# Side-chain changes in a minibinder for a bacterial response regulator

The target was a bacterial response regulator, or possibly one domain of it.

Target sequence: MTRILLVDDDELVRYALAKALRRAGHEVLEAASGEGVPARVEAESIEILITDLVMPDQEGIGLIRELRAVSATLPIIAISGGGRVSGEQYLRMAARLGADATLAKPFDHKELLALVARLAAARD

Starting binder sequence: MDDERDRRLISTLYFLIAQARQYFREGDSEDFERLLELVQQAVDRGIRNERARELVEEFLREVRRNPDDPEKAERLFAEAERELRRILRQ

Predicted complex (target, then binder):
């Protein structure tokens, strides 16, 4: 089982994603923003980070940049959606900044579970 | 700006409905009902797209009215997911 930090400012999506991940047997910690997340990754022994990219002031992109400045290996899943052009641009930027997987909304929660399983296995 | 916020809410509705569908198939009535409550909360945030709002309100009304008809429930889920995806592609 994997310890996951889920970052999303949308409390309904965050609740539903955390529920799906916990039902799959993962331990999930939640954050409503990227503030303080790099410190939490170490302090709470986070093994995978999942972040929505479309948060106020582009916090998701900035978060990936911050994390890659201190960890080349933390698996990061970037989620984006809702906007047509901005969503694609954010996913491309996230990949360039070192996100290990990207997922565009709308998506099925099983797609996220599959990505998590893949990244957890590769980590080993 | 308002279009992007609205599209994010519609994406939220799609995700919640798809997840509720899975819990319905599994017979997990507690989690299913919780997800329907979340769908209602998302609608209550004020979706400006009238088509999406009416679609989801009708979905909630029909799913709740037909709790013991799994074939109808599957059709309601399929229609809601298909229409929300169509709206998001526009």
């Amino acid at each position: 089982m994997t310890r996951i930090l889920l970052v999303d400012d949308d409390e309904l999506v965050r609740y539903a994603l955390a529920k799906a991940l916990r039902r799959a047997g993962h331990e999930v910690l939640e954050a409503a923003s990227g503030e303080g997340v790099p410190a939490r990754v170490e302090a709470e022994s986070i093994e995978i980070l999942i972040t929505d990219l479309v948060m106020p002031d582009q916090e998701g992109i900035g978060l990936i940049r911050e994390l890659r400045a201190v960890s080349a290996t933390l698996p990061i899943i970037a989620i984006s959606g809702g906007g047509r052009v901005s969503g694609e641009q954010y996913l491309r930027m996230a990949a360039r900044l070192g996100a290990d997987a990207t997922l565009a909304k709308p998506f099925d929660h099983k797609e996220l579970l599959a990505l998590v399983a893949r990244l957890a296995a590769a980590r080993d | 700006m308002d279009d992007e916020r609205d599209r994010r809410l519609i994406s939220t509705l799609y995700f919640l409905i798809a997840q509720a569908r899975q819990y319905f198939r599994e017979g997990d009535s507690e989690d299913f009902e919780r997800l329907l409550e979340l769908v209602q909360q998302a609608v209550d945030r004020g979706i400006r797209n009238e088509r999406a709002r009416e679609l989801v309100e009708e979905f909630l009304r029909e799913v709740r009215r037909n709790p013991d008809d799994p074939e109808k429930a599957e059709r309601l889920f399929a229609e809601a997911e298909r229409e929300l995806r169509r709206i998001l592609r526009q």

All structures and effects on binding described here were computed, and none was tested by experiment.

## Step 1: Arg34→Asp + Arg45→Lys

This pair of changes in the binder's helix 2 scored above the starting design and became the reference, the best design so far. Arg34 had rested against target Tyr15, whereas Asp34 formed a salt bridge with target Lys19. Lys45 stayed against target Leu12 but traded the arginine's salt bridge with Asp10 for one with Glu11.

The binder also shifted, bringing its Phe15 onto target Val13 and Lys105 and away from Ala16 and His109. Pairing an acid with Lys19 may have helped, though the two changes were not separated.

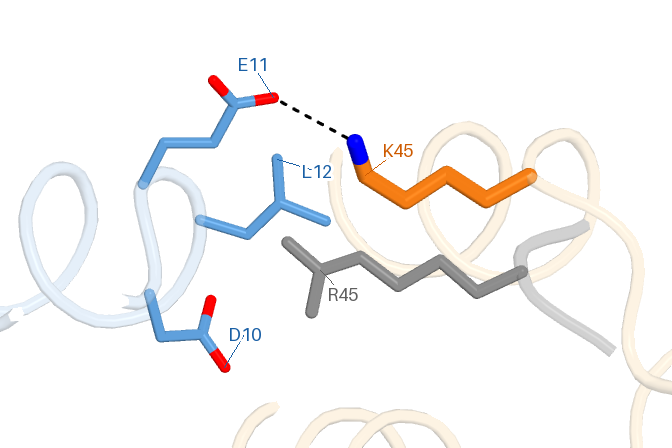
Arg45→Lys beside target Asp10, Glu11 and Leu12, with the old side chain gray, the new one orange and target residues blue. In every panel, a dashed line is a polar contact in that particular model; the discussion ignores those that don't recur across predictions.

## Step 2: Tyr14→Leu + Ala18→Met + Gln19→Asn + Arg85→Lys

The calculation favored this set, which became the new reference. In helix 1, Gln19 had only grazed the target. The shorter Asn19 hydrogen-bonded to the backbone of target Phe107 and His109, and to the His109 side chain. An amide can both donate and accept hydrogen bonds, so this fit was a plausible source of the gain.

Leu14 and Met18 lay against target Pro106, as their predecessors had. Position 85, in helix 4, made no lasting contact with either side chain.

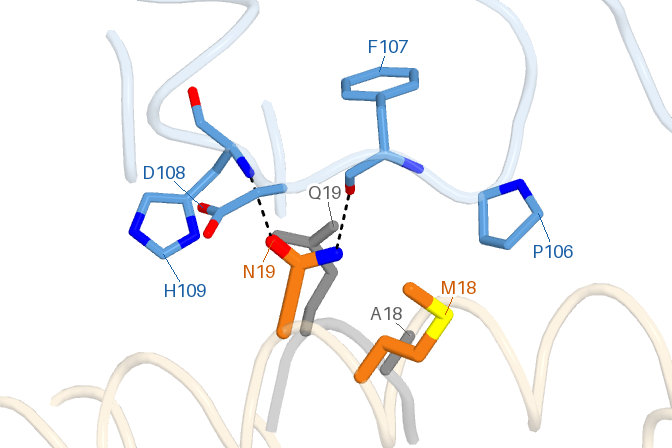
Gln19→Asn and Ala18→Met with target Pro106, Phe107, Asp108 and His109.

## Step 3: Phe15→Glu + Gln22→Asn + Asp31→Tyr + Arg89→Tyr

These changes were predicted to be harmful and were dropped. The binder's Phe15 had sat among target Val13, Leu17, Pro106 and Phe107. Glu15 kept Pro106 and hydrogen-bonded to His109, but left the rest of that hydrophobic patch, a poor setting for a charge.

Tyr31 gave up salt bridges with target Lys19 and Arg23 for packing and hydrogen bonds nearby. Asn22 hydrogen-bonded to target Asp108, and position 89 remained peripheral. The new contacts apparently did not repay the losses.

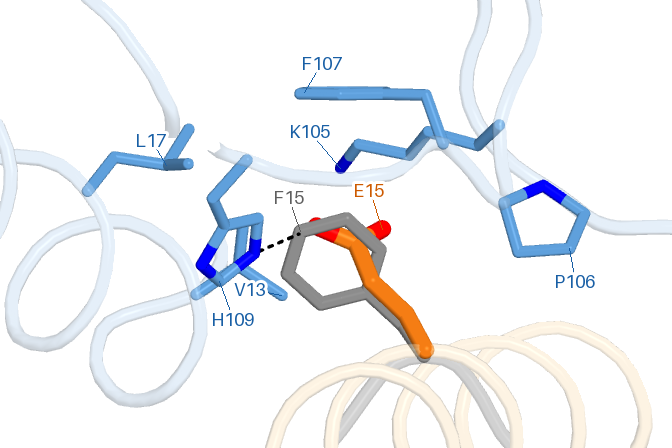
Phe15→Glu among target Val13, Leu17, Lys105, Pro106, Phe107 and His109.

## Step 4: Ser11→His + Asn19→Thr + Ala42→Ile + Arg89→Asp

The variant scored far below the reference. Thr19 still touched target His109 but made none of the asparagine's hydrogen bonds, and the binder's Phe15 lost Val13 and Pro106. His11 and Ile42 added packing against target Lys105 and Leu12, respectively, while Asp89 stayed at the margin. Threonine's shorter reach may have undone the polar anchor and disturbed the neighboring ring.

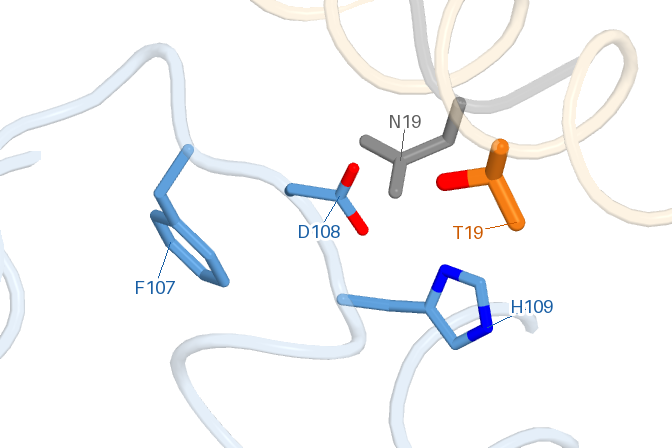
Asn19→Thr beside target Phe107, Asp108 and His109.

## Step 5: Arg8→Lys + Asn19→Arg + Asp34→Tyr + Lys45→His

The calculation strongly disfavored this combination and could not place the binder reliably, so no new contacts could be read. The replaced residues had supplied the hydrogen bonds at position 19 and salt bridges to target Asp9, Lys19 and Glu11. Disturbing these together may have left too little to orient the binder.

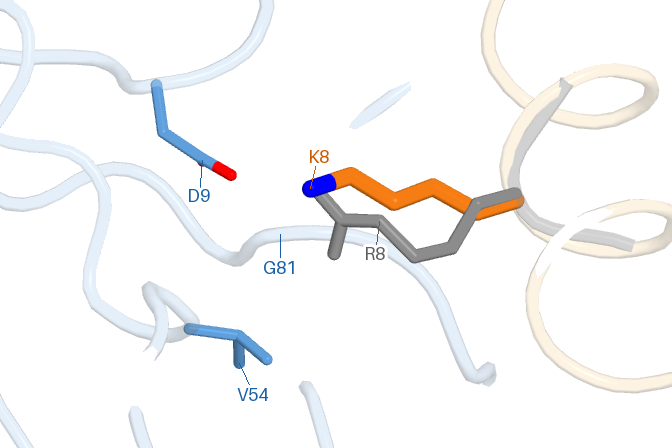
Arg8→Lys near target Asp9, Val54 and Gly81, with the variant overlaid on the earlier design's pose.

## Step 6: Phe15→Ser + Gln22→Asn + Tyr23→Phe + Asp34→Ala

This set was predicted to be very harmful. Ser15 only brushed target Val13, vacating the patch that phenylalanine had covered, and Ala34 could not form the salt bridge with target Lys19. Asn22 and Phe23 both kept contact with target His109, and Asn22 hydrogen-bonded to Asp108. The lost hydrophobic bulk and charge pairing were therefore the likelier causes.

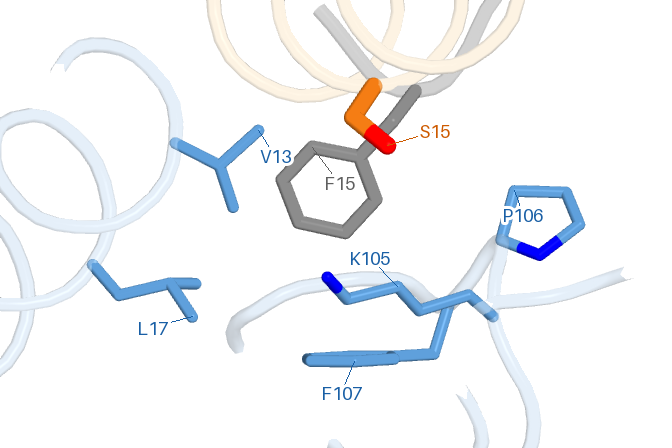
Phe15→Ser with target Val13, Leu17, Lys105, Pro106 and Phe107.

## Step 7: Gln22→Gly + Glu58→Asp

Together these were predicted to be harmless, though they offered no gain and were not kept. Gly22 lost glutamine's packing against target Asp108 and His109, while the binder's Met18 and Asn19 picked up contacts with Phe107 and Asp108, respectively. Position 58, in helix 3, had no persistent contact before or after. The Gln22 side chain thus appeared dispensable.

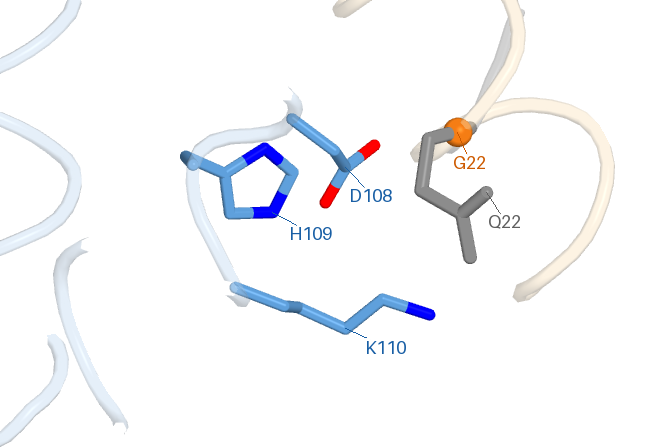
Gln22→Gly beside target Asp108, His109 and Lys110.

## Step 8: Asp34→Arg + Lys45→Arg

Restoring both original arginines scored far below the reference. Arg45 kept the lysine's contacts with target Glu11 and Leu12. Arg34, however, turned from target Lys19 to hydrogen-bond and pack with Tyr15, and the binder's Phe15 and Leu38 lost Pro106 and Ala16, respectively. Since position 45 retained its partners, the contacts pointed toward position 34, where a positive charge could not pair with Lys19.

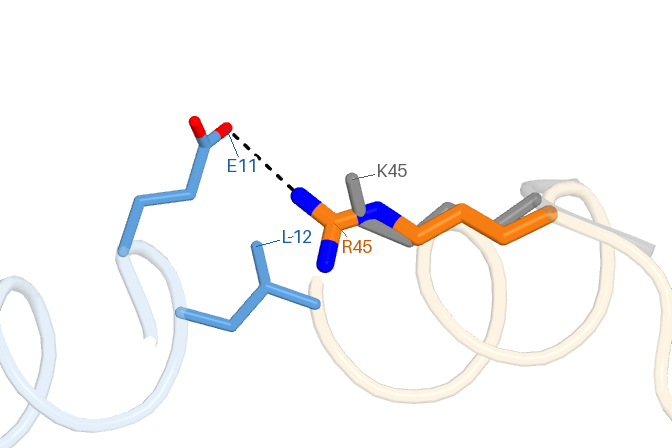
Lys45→Arg with target Glu11 and Leu12.

## Step 9: Met18→Trp + Gln41→Ser

This variant scored about level with the reference, which stayed in place. Trp18 lay against target Pro106 just as methionine had, and Ser41, in helix 2, still touched target Leu12. A larger side chain at one site and a smaller one at the other found the same partners, suggesting loose size requirements at both.

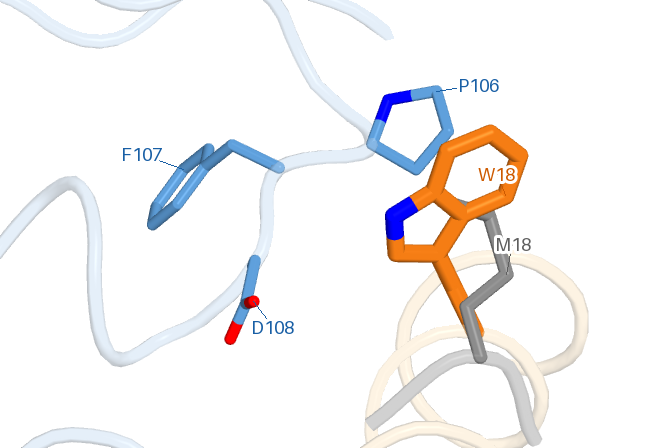
Met18→Trp near target Pro106, Phe107 and Asp108.

## Step 10: Arg8→Lys + Phe15→Arg + Ala42→Gly + Lys85→Tyr

These changes were heavily disfavored, and the calculation gave no dependable binding arrangement. Arg15 put a charge in place of the ring that had covered the target's hydrophobic patch, a likely liability. Lys8 also altered the partner of target Asp9, and Gly42 may have loosened helix 2. Position 85 had lain outside the interface.

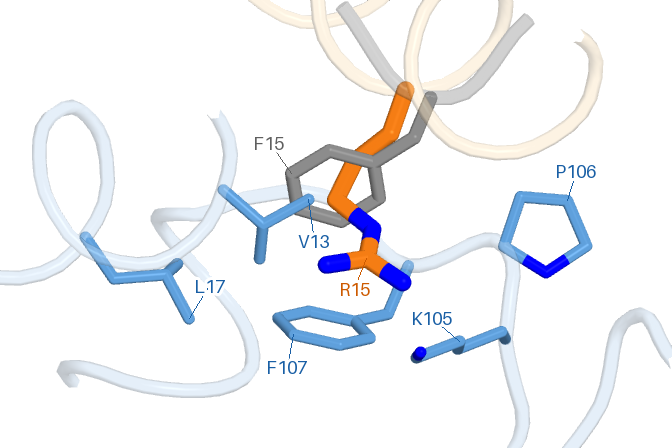
Phe15→Arg with target Val13, Leu17, Lys105, Pro106 and Phe107.

## Step 11: Leu16→Pro + Asn19→Lys + Glu26→Ile + Asp34→Pro

The predicted harm was large, and the binder's position was too uncertain to assign contacts. Proline lacks a backbone amide hydrogen and tends to break helices, and one entered each of the two main binding helices. The set also removed the Asn19 amide and the acids that had paired with target Lys110 and Lys19. Any of these could have contributed.

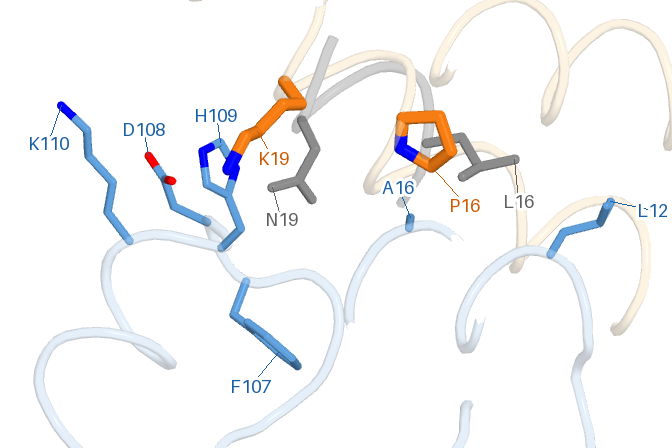
Asn19→Lys and Leu16→Pro, overlaid on the earlier design's pose, near target Leu12, Ala16 and Phe107 through Lys110.

## Step 12: Asn19→Gln + Gln22→Gly + Asp34→Arg + Lys45→Arg

This combination scored below the reference. Gln19 preserved the hydrogen bonds to target Phe107 and His109, though not the packing on His109, and Gly22 lost steady contact. Arg45 paired with target Asp10. As in step 8, Arg34 left Lys19 for Tyr15, and the binder's Phe15 lost Pro106, which may again have been costly. The contacts did not explain why the decline was milder than with the arginines alone.

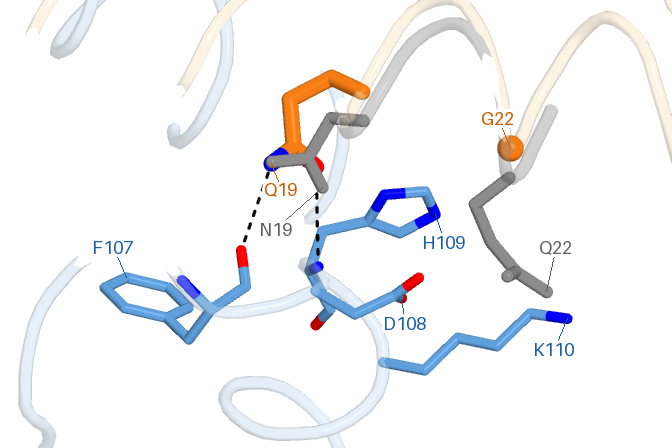
Asn19→Gln and Gln22→Gly beside target Phe107, Asp108, His109 and Lys110.

## Step 13: Asn19→Leu + Gln22→Arg

The calculation strongly disfavored the pair. Leu19 packed against target Ala16 and His109, but its hydrocarbon side chain could not make asparagine's hydrogen bonds. Arg22 lay against His109 and the like-charged Lys110 instead of Asp108, and the binder's Phe15 slipped off Pro106. Because leucine and asparagine are similar in size, the result suggested that polarity mattered at position 19, although Arg22 may have shared the blame.

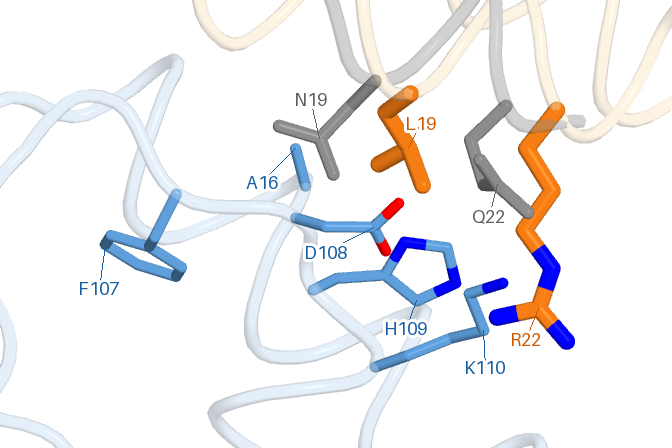
Asn19→Leu and Gln22→Arg with target Ala16, Phe107, Asp108, His109 and Lys110.

## Step 14: Asp31→Asn + Leu35→Phe + Lys45→Gln + Leu88→Phe

This variant fell far below the reference. Asn31 replaced salt bridges to target Lys19 and Arg23 with a hydrogen bond to Lys19, and Gln45 lost the bridge to Glu11. Phe88 reached target Gly82. Phe35 settled against target Ala16 while the binder's Leu38 lost that contact. Neutralizing both charges, crowding helix 2, or the two together could account for the result.

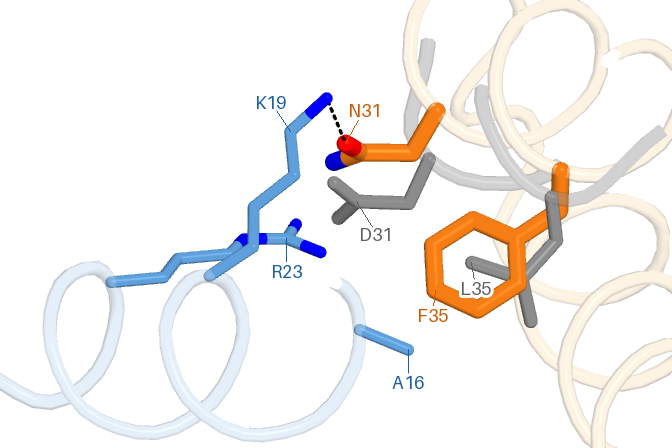
Asp31→Asn and Leu35→Phe near target Ala16, Lys19 and Arg23.

## Step 15: Met18→Val + Tyr23→Phe + Asp31→Ser + Glu71→Ala

These changes were predicted to be helpful and formed the new reference. Val18 touched target Asp108 in place of Pro106. Phe23, without the tyrosine hydroxyl, kept His109 and added the nonpolar Ala20. Ser31 gave up its predecessor's salt bridges but packed against target Lys19 and hydrogen-bonded to Arg23, so a charge was not required there. Position 71 stayed clear of the target.

Elsewhere, the binder's Phe15 gained Lys105, Asn19 gained Asp108, and Glu26 switched from Lys110 to His109, while Gln41 and Lys45 left Leu12. A closer fit around target residues 105 to 109 may have outweighed the losses.

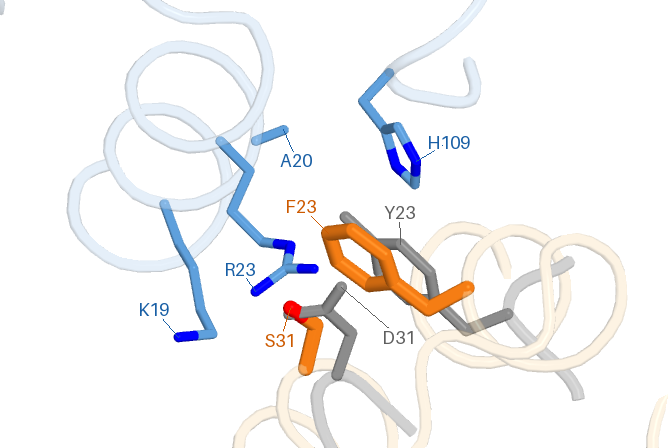
Tyr23→Phe and Asp31→Ser with target Lys19, Ala20, Arg23 and His109.

## Step 16: Val18→Lys + Phe23→Met + Glu26→Met + Leu35→Phe

The set scored far below the new reference and was discarded. Lys18 spread along target Pro106, Phe107 and Asp108 without forming a salt bridge. Met23 lost target Ala20, and Met26 exchanged a hydrogen bond with His109 for packing on Lys110. Phe35 extended from Ala16 to His109, while the binder's Gln22 lost His109 and Phe15 lost Lys105. Extra bulk may have upset the fit, and Phe35 had also appeared in step 14, but no single cause was isolated.

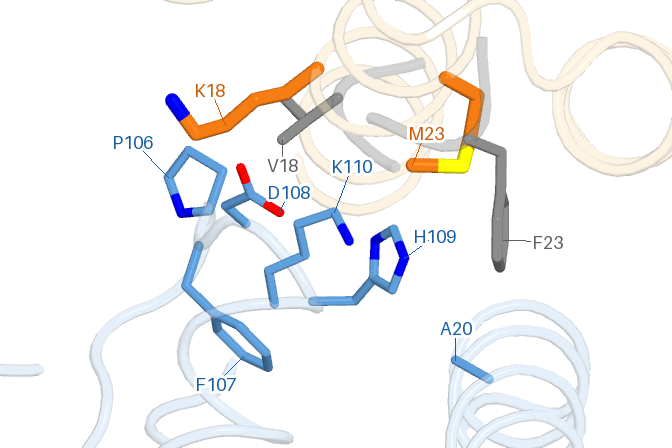
Val18→Lys and Phe23→Met with target Ala20 and Pro106 through Lys110.

## The resulting design

The best design came from step 15 and carried forward the changes of steps 1 and 2, with valine superseding methionine at position 18. It scored far above the start, and its interface was predicted with confidence.

Final binder sequence: MDDERDRRLISTLLFLIVNARQFFREGDSESFEDLLELVQQAVDKGIRNERARELVEEFLREVRRNPDDPAKAERLFAEAERELKRILRQ

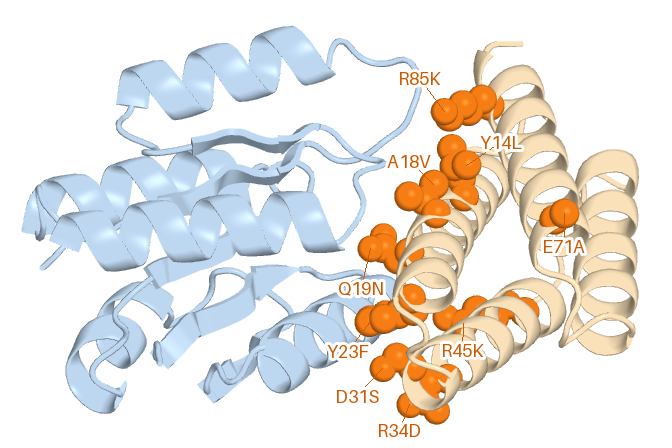
The final complex, with the target pale blue, the binder pale orange and side chains that differ from the start as orange spheres.

## What the predictions favored against this target

Every step combined changes, so preferences at single positions remained inferences. On the binder's helix 1, the predictions favored a large hydrophobic side chain, Phe15, over target Val13, Leu17, Pro106 and Phe107. Beside it they favored a short amide, Asn19, hydrogen-bonded to the Phe107 and His109 backbone. Every variant replacing either residue scored lower. Leu14 on Pro106 and Phe23 on Ala20 and His109 extended the nonpolar contact.

Around this core, the favored designs matched the target's charges: binder Asp34 with Lys19, Lys45 with Glu11, and Arg8 with Asp9. In the final design, binder Asp28 and Glu30 paired with Arg23, and a small polar Ser31 sufficed next to them. Positions 18, 22 and 41 accepted some large differences in size.

The predictions argued against small polar or charged residues at position 15, loss of the amide at 19, arginine at 34, phenylalanine at 35 and prolines within the binding helices. Added packing elsewhere did not rescue variants that gave up the central hydrophobic contact or its neighboring hydrogen bonds.